Mutating an antibody Fv against a DUF507 family protein, round by round

The target is a DUF507 family protein from Ignavibacteriota, and the surface the antibody covers is almost entirely helical. It is densely charged, with many lysines and glutamates, but leucines, isoleucines and aromatic rings sit between them. A binder here has to deal with both charge and grease.

Target sequence: MKLVFNLEDKVSILLGEKSVNSNVIKSLEEELEFNEELRNEYFVQKTIKSLLKKRLKISFSTDERRKELLKKIYLEKLSNK

The starting binder is an antibody Fv, a heavy-chain variable domain paired with a light-chain one.

Starting design: VH: QVQLQESGAELVRPGASVKLSCKASGYTFTDFIINWVKQRPGQGLEWIGNIIFGNGNTNYNQKFKDKATLTVDKSSNTAYIQLSSPTSEDSAVYYCTRESPTRFYWGQGTTLTVSA VL: DIQLTQSPALMSASPGEKVTMTCSASSSVDDVYWYQQKPRSSPKPWIYLTNRLESGVPARFSGSGSGTSYSLTISSMEAEDAATYYCQQVDGFYITFGGGTKLELK

Predicted complex (target, then binder):
């Protein structure tokens, strides 16, 4: 294992897009607790993936669009901008 | 690591307001979510709502919005659930859970008994 | 609200049998979380993010699924696995739980 992963690799591992040892995954999950940059990027990429999946739905209600907006606001508040 | 310590068991009369607590320790960032979950004897898990520690914002299950009030005290890292006008239907174990980016940490639960 | 339906509500398995239980969502969810609960105990986190085992969970357990269909599998039943299992999902801020599958030792 390399001593350092770049930000993009860490997020890919956390999202399950790369097959790695479970100890590496758990170490990165612990890093999410104290590394704000990693945590913010993880949430952004996870939200993008979730929103892209939802584009395949037949229809959206106004309430569903509001929920998605509130989630984006929540993520912005957690990023402590 | 993350630990959640909930208040001790409570026995209350119907209508007597009650406030249960959940103290968080071992966390490394200041803004996190505490969820509250109810479990009646022999029954499943119900999500009551949550509170965002950093700003006090709450989200409620519609079923509980007139029953439960969620608050936080940031100086003591403690979250609270207050139950208004308890009835026997409120007799249950109440769990707090801390939502991390990938998983959930659970407290041991607080048993509330509302005497008939 | 996303509803989670667990199937079956009650099942039995002999030691050594493969066990599979399901969690179906009323609309697509990103991940499911599983909890093991024994009588007079709090729920224990068991599987998170669909397929990741919590620390201390035996390797005979696995989780899988996507979209609206998720499952928990025990490759070989052991007596200590008898418990009630709950699934959970998160949709933005909102959490829902399945009704549970009670797994008994036959």
């Amino acid at each position: 294992m390399k001593l350092v992963f770049n930000l993009e690799d860490k997020v890919s591992i956390l999202l399950g897009e790369k097959s790695v040892n479970s100890n590496v995954i758990k170490s990165l999950e612990e890093e999410l607790e104290f590394n704000e940059e990693l945590r913010n990027e993880y949430f952004v990429q996870k939200t993008i993936k979730s929103l892209l999946k939802k584009r395949l739905k037949i229809s959206f209600s106004t309430d569903e669009r509001r929920k998605e907006l509130l989630k984006k606001i929540y993520l912005e508040k957690l990023s402590n901008k | 690591q993350v630990q959640l310590q909930e208040s001790g068991a409570e026995l209350v009369r119907p209508g007597a307001s009650v406030k249960l607590s959940c103290k968080a320790s071992g966390y490394t960032f200041t803004d996190f979510i505490i969820n509250w979950v109810k479990q009646r004897p022999g029954q499943g898990l119900e999500w009551i709502g949550n509170i965002i520690f950093g700003n006090g914002n709450t989200n409620y299950n519609q079923k509980f919005k007139d029953k439960a009030t969620l608050t936080v005290d940031k100086s003591s890292n403690t979250a609270y659930i207050q139950l208004s006008s308890p009835t026997s239907e409120d007799s249950a174990v109440y769990y707090c859970t801390r939502e991390s980016p990938t998983r959930f940490y659970w407290g041991q639960g607080t048993t509330l008994t509302v005497s008939a | 609200d996303i509803q989670l339906t667990q199937s079956p509500a009650l099942m039995s398995a002999s030691p050594g049998e493969k066990v599979t239980m399901t969690c179906s969502a009323s609309s697509s969810v990103d991940d499911v979380y599983w909890y093991q609960q024994k009588p007079r105990s709090s729920p224990k986190p068991w599987i998170y993010l669909t397929n990741r085992l919590e620390s201390g969970v035996p390797a005979r357990f696995s989780g899988s699924g996507s979209g609206t269909s998720y499952s928990l599998t025990i490759s070989s039943m052991e007596a200590e696995d008898a418990a009630t299992y709950y699934c959970q999902q998160v949709d933005g801020f909102y959490i829902t739980f399945g009704g549970g599958t009670k797994l008994e030792l036959k």

Everything below is computed: a structure-prediction model's confidence in the interface stands in for binding, and nothing was measured in a lab. Residue numbers simply count along each chain as shown.

In the starting model, heavy-chain CDR-H3 supplies R98, which pairs with target E33, and R103, which pairs with target E29 but also sits near the like-charged K26. Between them, P101 packs against L32, R39, Y42 and F43, and T102 against E29 and Y42. In CDR-H1, the T28 side chain hydrogen-bonds to the backbone of E33. On the light chain, D31 and D91 form salt bridges with target K46 and K54, and D30 hydrogen-bonds to S50. Y48 hydrogen-bonds to E29. R52 pairs with E29, and its side chain also reaches the backbone of L14. The backbone of L53 hydrogen-bonds to K26.

The first round combines heavy-chain I33T/F53K/T102V. I33 (CDR-H1) and F53 (CDR-H2) have no steady contact with the target, while T102 packs on E29 and Y42. The triple mutant is more likely to bind, by the model, and becomes the running best. K53 now forms a salt bridge with target E76, and V102 packs on L32 and Y42. The whole pose shifts too, so no single mutation can take the credit. One plausible contribution is that valine, less polar than threonine, suits the greasy L32.

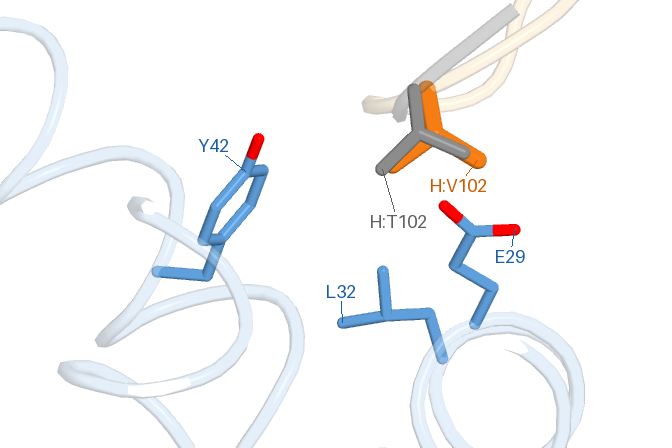
Heavy-chain T102V with target residues E29, L32 and Y42; the old side chain is gray, the new one orange and the target's residues blue. Throughout, dashed lines are the polar contacts of just the one model drawn; some don't hold up in repeat predictions, and the text doesn't count them.

Next come three light-chain mutations, S27F/D30R/R52S. S27 (CDR-L1) has no steady contact, D30 hydrogen-bonds to S50, and R52 (CDR-L2) holds E29 and the backbone of L14. By the model, this version is far less likely to bind, and the running best stays. The antibody no longer settles in a trustworthy position, so there are no new contacts to read. Serine cannot replace arginine's charge opposite E29, and D30R puts a positive charge in a lysine-rich area; either could hurt.

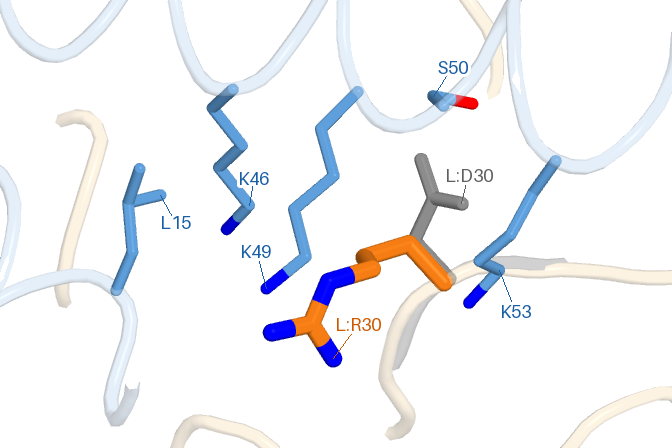
Light-chain D30R laid onto the earlier design's pose, with target residues L15, K46, K49, S50 and K53.

The following round returns to the heavy chain with F32D/S100G. F32 (CDR-H1) packs on target E33 and R39, and S100 (CDR-H3) makes only marginal contact with E33. The model rates the pair more likely to bind, and it is carried forward as the running best. Neither D32 nor G100 touches the target steadily. Instead the pose shifts again: T28 regains its hydrogen bond to the backbone of E33, F29 packs on R39, and P101 reaches L32. Heavy-chain D31 gives up its salt bridge with R39, but also its uncomfortable closeness to E36. The gain seems to come from this resettling rather than from the new side chains themselves.

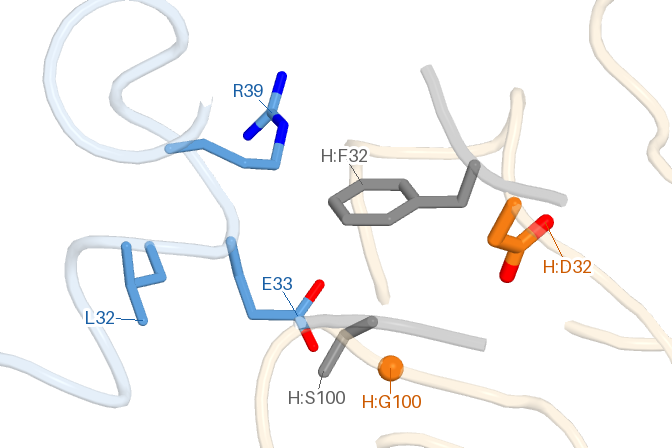
Heavy-chain F32D and S100G with target residues L32, E33 and R39.

Light-chain S28G/L49I/R52P is next. S28 grazes K57, L49 grazes Y42 and K46, and R52 makes its usual two contacts, with E29 and the backbone of L14. The outcome is a large drop: far less likely to bind, by the model, so the mutations are discarded. No dependable pose remains. Proline has neither charge nor length to replace the arginine, which is a likely factor, though the three mutations were not separated.

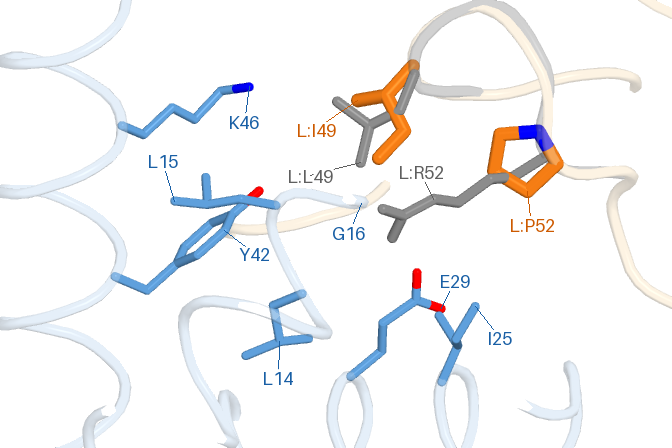
Light-chain R52P and L49I laid onto the earlier design's pose, with target residues L14, L15, G16, I25, E29, Y42 and K46.

Light-chain D30Y/L53D follows. D30 hydrogen-bonds to S50 and packs on it, while L53 uses its backbone to hydrogen-bond to K26. This pair is less likely to bind, by the model, and the running best stands. Y30 still packs on S50 and now on K46, but D53 has no steady contact. The lost hydrogen bonds to S50 and K26 probably matter more than the extra packing.

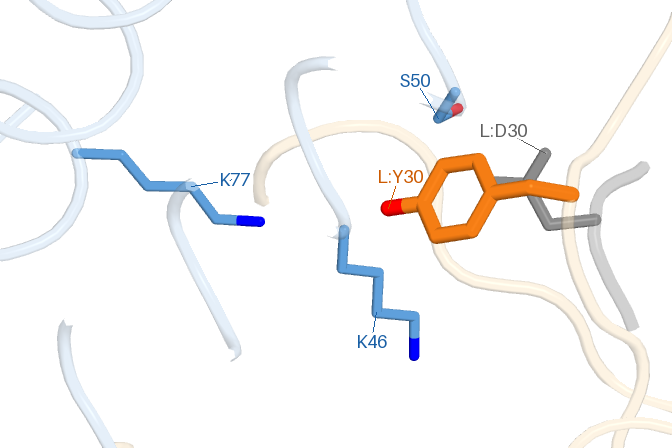
Light-chain D30Y with target residues K46, S50 and K77.

The next combination is heavy-chain V102I with light-chain D31I/Y94F. V102 packs on E29 and Y42, D31 forms a salt bridge with K46, and Y94 (CDR-L3) has no steady contact. The model finds the triple mutant far less likely to bind, and it is dropped. I102 keeps the same two neighbours and F94 stays out of contact, but I31 only brushes K46, and R52 loses its bond to the backbone of L14. Isoleucine cannot pair with a lysine, so D31I is the likeliest culprit, without being isolated.

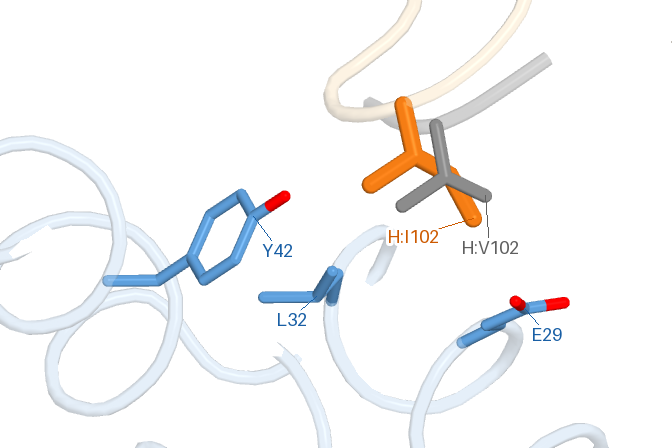
Heavy-chain V102I with target residues E29, L32 and Y42.

Then heavy-chain T28S is tried with light-chain Y48F/R52Y. T28 bonds to the backbone of E33, Y48 hydrogen-bonds to K26 and E29, and R52 holds E29 and the backbone of L14. Binding becomes far less likely, by the model, so nothing carries over. The pose is not reliable enough to show new contacts. Phenylalanine lacks tyrosine's hydroxyl, and tyrosine lacks arginine's charge, so hydrogen bonds and a salt bridge are both put at risk.

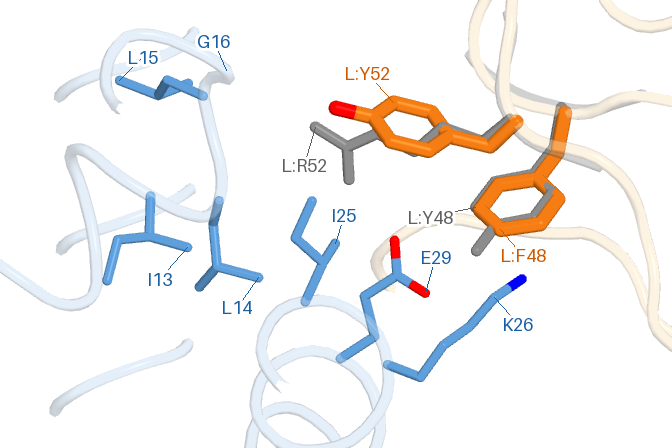
Light-chain R52Y and Y48F laid onto the earlier design's pose, with target residues I13, L14, L15, G16, I25, K26 and E29.

Heavy-chain Y105R and light-chain R52G make up the next round. Y105 (CDR-H3) is only just in reach of E33, while R52 has the contacts described above. Again the result is far less likely to bind, by the model, and the running best is unchanged. The model cannot place this antibody with confidence. Glycine has no side chain with which to reach E29, a plausible reason even though Y105R changed alongside it.

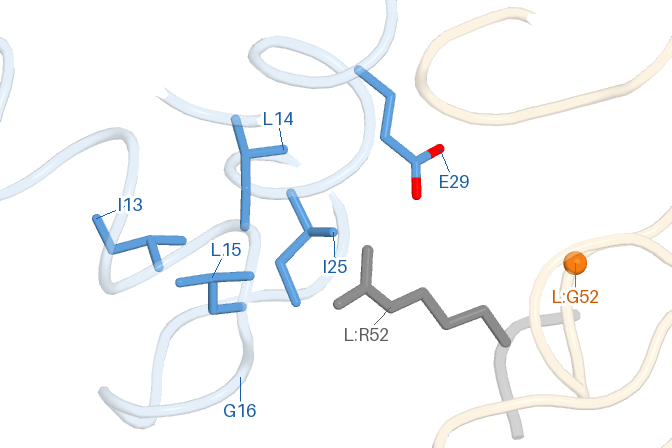
Light-chain R52G with target residues I13, L14, L15, G16, I25 and E29.

Now heavy-chain F29E/P101R joins light-chain R52F. F29 packs on R39, P101 packs on L32 and E33, and R52 bridges to E29. The model calls this far less likely to bind, and the running best holds its place. No contacts can be trusted in the result. P101R brings a charge to greasy L32, and R52F removes one opposite E29; both look unfavourable, but their shares are unknown.

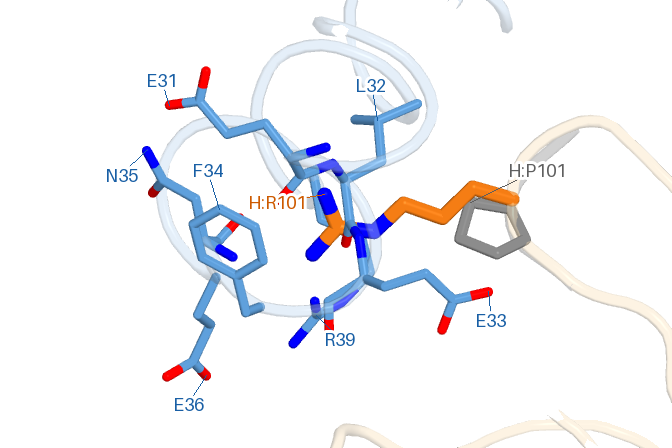
Heavy-chain P101R laid onto the earlier design's pose, with target residues E31, L32, E33, F34, N35, E36 and R39.

The next round changes both CDR-H3 arginines, with heavy-chain R98I/R103S. R98 pairs with E33; R103 pairs with E29 while sitting near K26. By the model, the double mutant is far less likely to bind, and it goes no further. Neither I98 nor S103 keeps a steady contact, and F29 packing on E33 does not make up for it. Losing two salt bridges to glutamates is the likely reason, and evidently relieving the crowding of R103 and K26 is not enough.

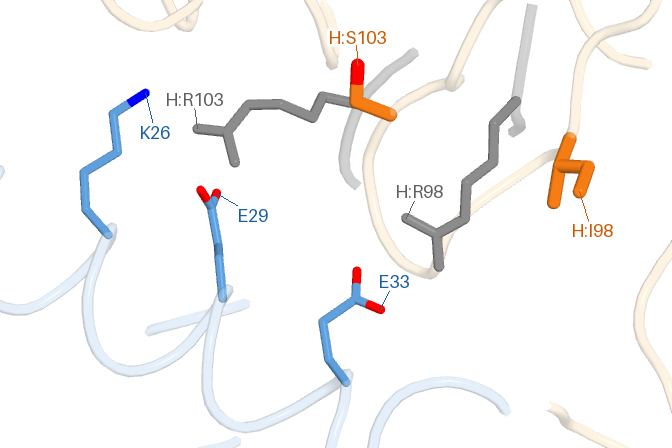
Heavy-chain R103S and R98I with target residues K26, E29 and E33.

Heavy-chain F29L is then combined with light-chain Y48T/R52V. F29 packs on R39, Y48 hydrogen-bonds to K26 and E29, and R52 spans E29 and the backbone of L14. This set is far less likely to bind, by the model, and is rejected. The predicted placement is again too uncertain to read. Valine is uncharged, so the pairing with E29 cannot survive; leucine also gives up the aromatic ring at heavy-chain 29.

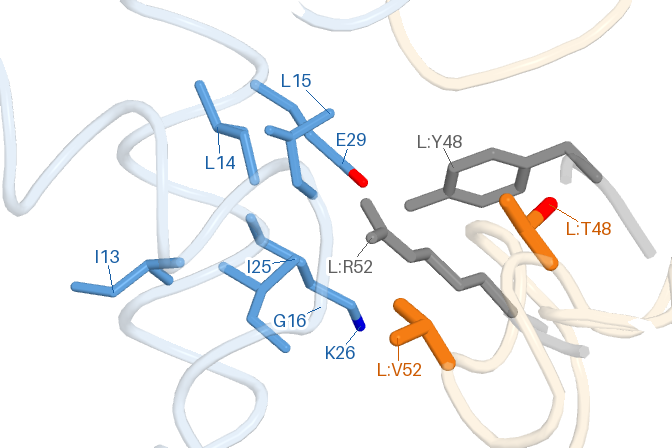
Light-chain R52V and Y48T with target residues I13, L14, L15, G16, I25, K26 and E29.

Light-chain D30Y returns, this time with L49W. D30 bonds to S50, and L49 lies at the fringe of Y42 and K46. The pair is far less likely to bind, by the model, and the running best remains. With no settled pose, the contacts do not explain why this is worse than D30Y/L53D, though the much bulkier tryptophan may not fit.

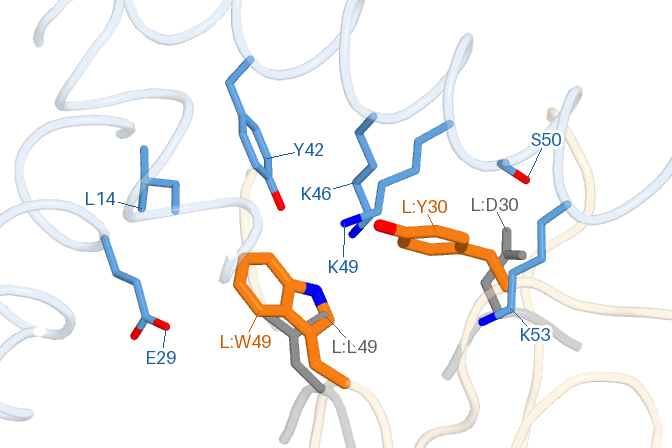
Light-chain D30Y and L49W with target residues L14, E29, Y42, K46, K49, S50 and K53.

Heavy-chain F29W and light-chain L53Y come next. F29 packs on R39, and L53 bonds to K26 through its backbone. By the model, the pair is more likely to bind, and it becomes the running best. W29 packs on both R39 and F43, while Y53 keeps the same backbone bond. Tryptophan's larger aromatic surface probably helps, though L53Y may contribute.

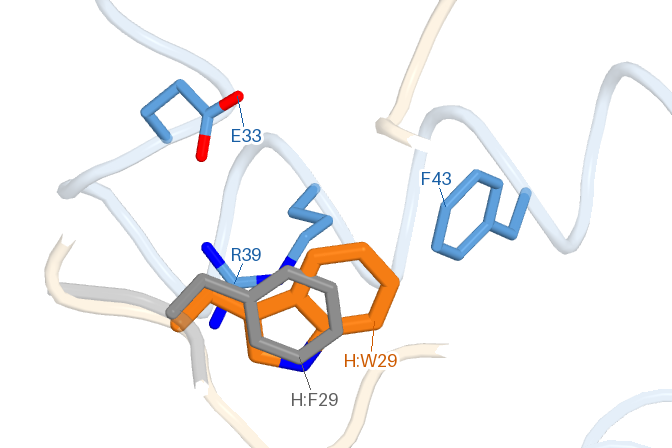
Heavy-chain F29W with target residues E33, R39 and F43.

Heavy-chain W29F and light-chain Y53L then undo those two mutations, with light-chain D91S added. W29 packs on R39 and F43, Y53 bonds to K26 through its backbone, and D91 forms a salt bridge with K54. The combination is less likely to bind, by the model, so it is not kept. F29 loses F43, L53 keeps its backbone bond, and S91 has no steady contact. Heavy-chain Y105 gains a hydrogen bond to E33, but that does not offset the rest. The smaller ring and the missing negative charge are both reasonable suspects.

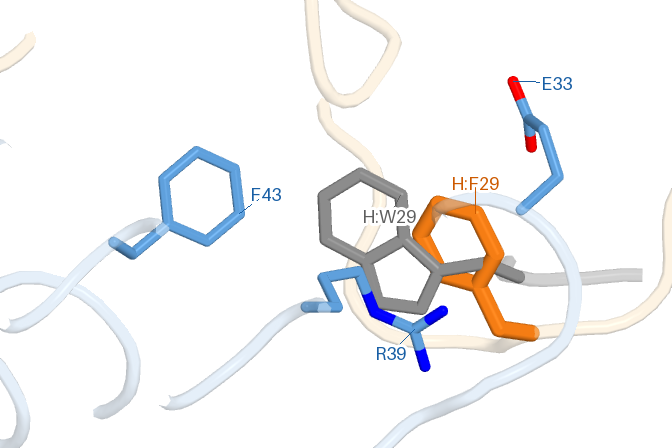
Heavy-chain W29F with target residues E33, R39 and F43.

Heavy-chain P101W and light-chain R52W are paired in the next round. P101 packs on L32, E33 and F43; R52 packs on I25, pairs with E29 and bonds to the backbone of L14. The model judges this far less likely to bind, leaving the running best in place. No confident contacts emerge. Tryptophan is much bulkier than proline and, at light-chain 52, lacks the charge to pair with E29.

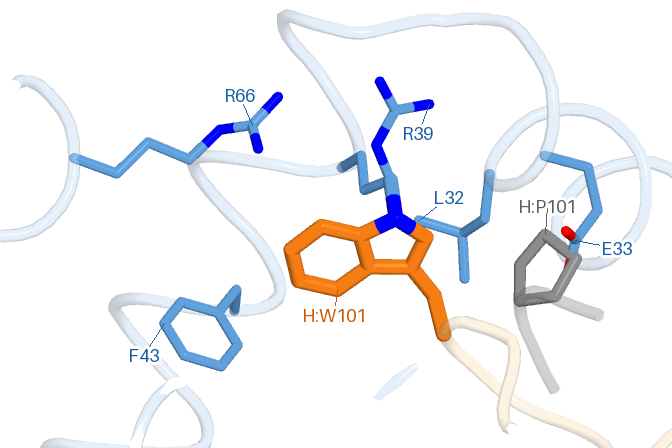
Heavy-chain P101W with target residues L32, E33, R39, F43 and R66.

That was the last round. The overall best is the design that gained heavy-chain F29W and light-chain L53Y on top of heavy-chain I33T/F53K/T102V and F32D/S100G. By the model it is far more likely to bind than the starting design.

Final design: VH: QVQLQESGAELVRPGASVKLSCKASGYTWTDDTINWVKQRPGQGLEWIGNIIKGNGNTNYNQKFKDKATLTVDKSSNTAYIQLSSPTSEDSAVYYCTREGPVRFYWGQGTTLTVSA VL: DIQLTQSPALMSASPGEKVTMTCSASSSVDDVYWYQQKPRSSPKPWIYLTNRYESGVPARFSGSGSGTSYSLTISSMEAEDAATYYCQQVDGFYITFGGGTKLELK

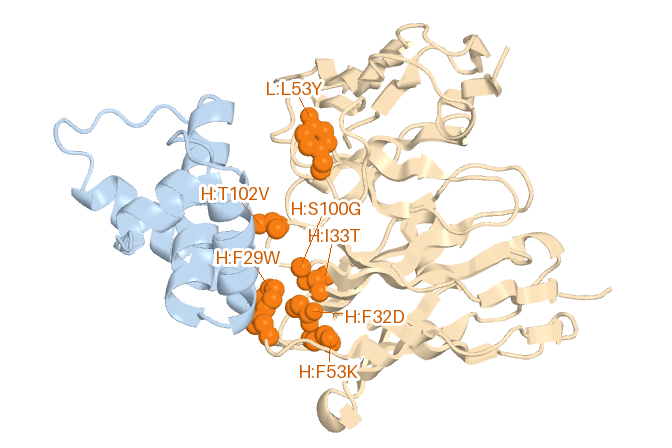
The whole final complex, with the target pale blue, the binder pale orange and the side chains that differ from the start shown as orange spheres.

What does this target want from a binder? The predictions favor charges matched to its own. Keep arginine at light-chain 52, opposite E29: serine, proline, tyrosine, glycine, phenylalanine, valine and tryptophan all came with large drops, though always alongside other mutations. Keep arginines at heavy-chain 98 and 103 for E33 and E29, and aspartates at light-chain 31 and 91 for K46 and K54. Light-chain D30, beside S50, also looks worth keeping, as does the hydroxyl of light-chain Y48.

Between the charges, the predictions favor a large aromatic at heavy-chain 29, with tryptophan ahead of phenylalanine, proline at 101 and a compact greasy residue such as valine at 102. Avoid trading the charged anchors for neutral side chains, or putting charge or extra bulk where P101 packs. Most of these mutations were tested in groups, so each lesson is a lead to test singly, not a settled rule.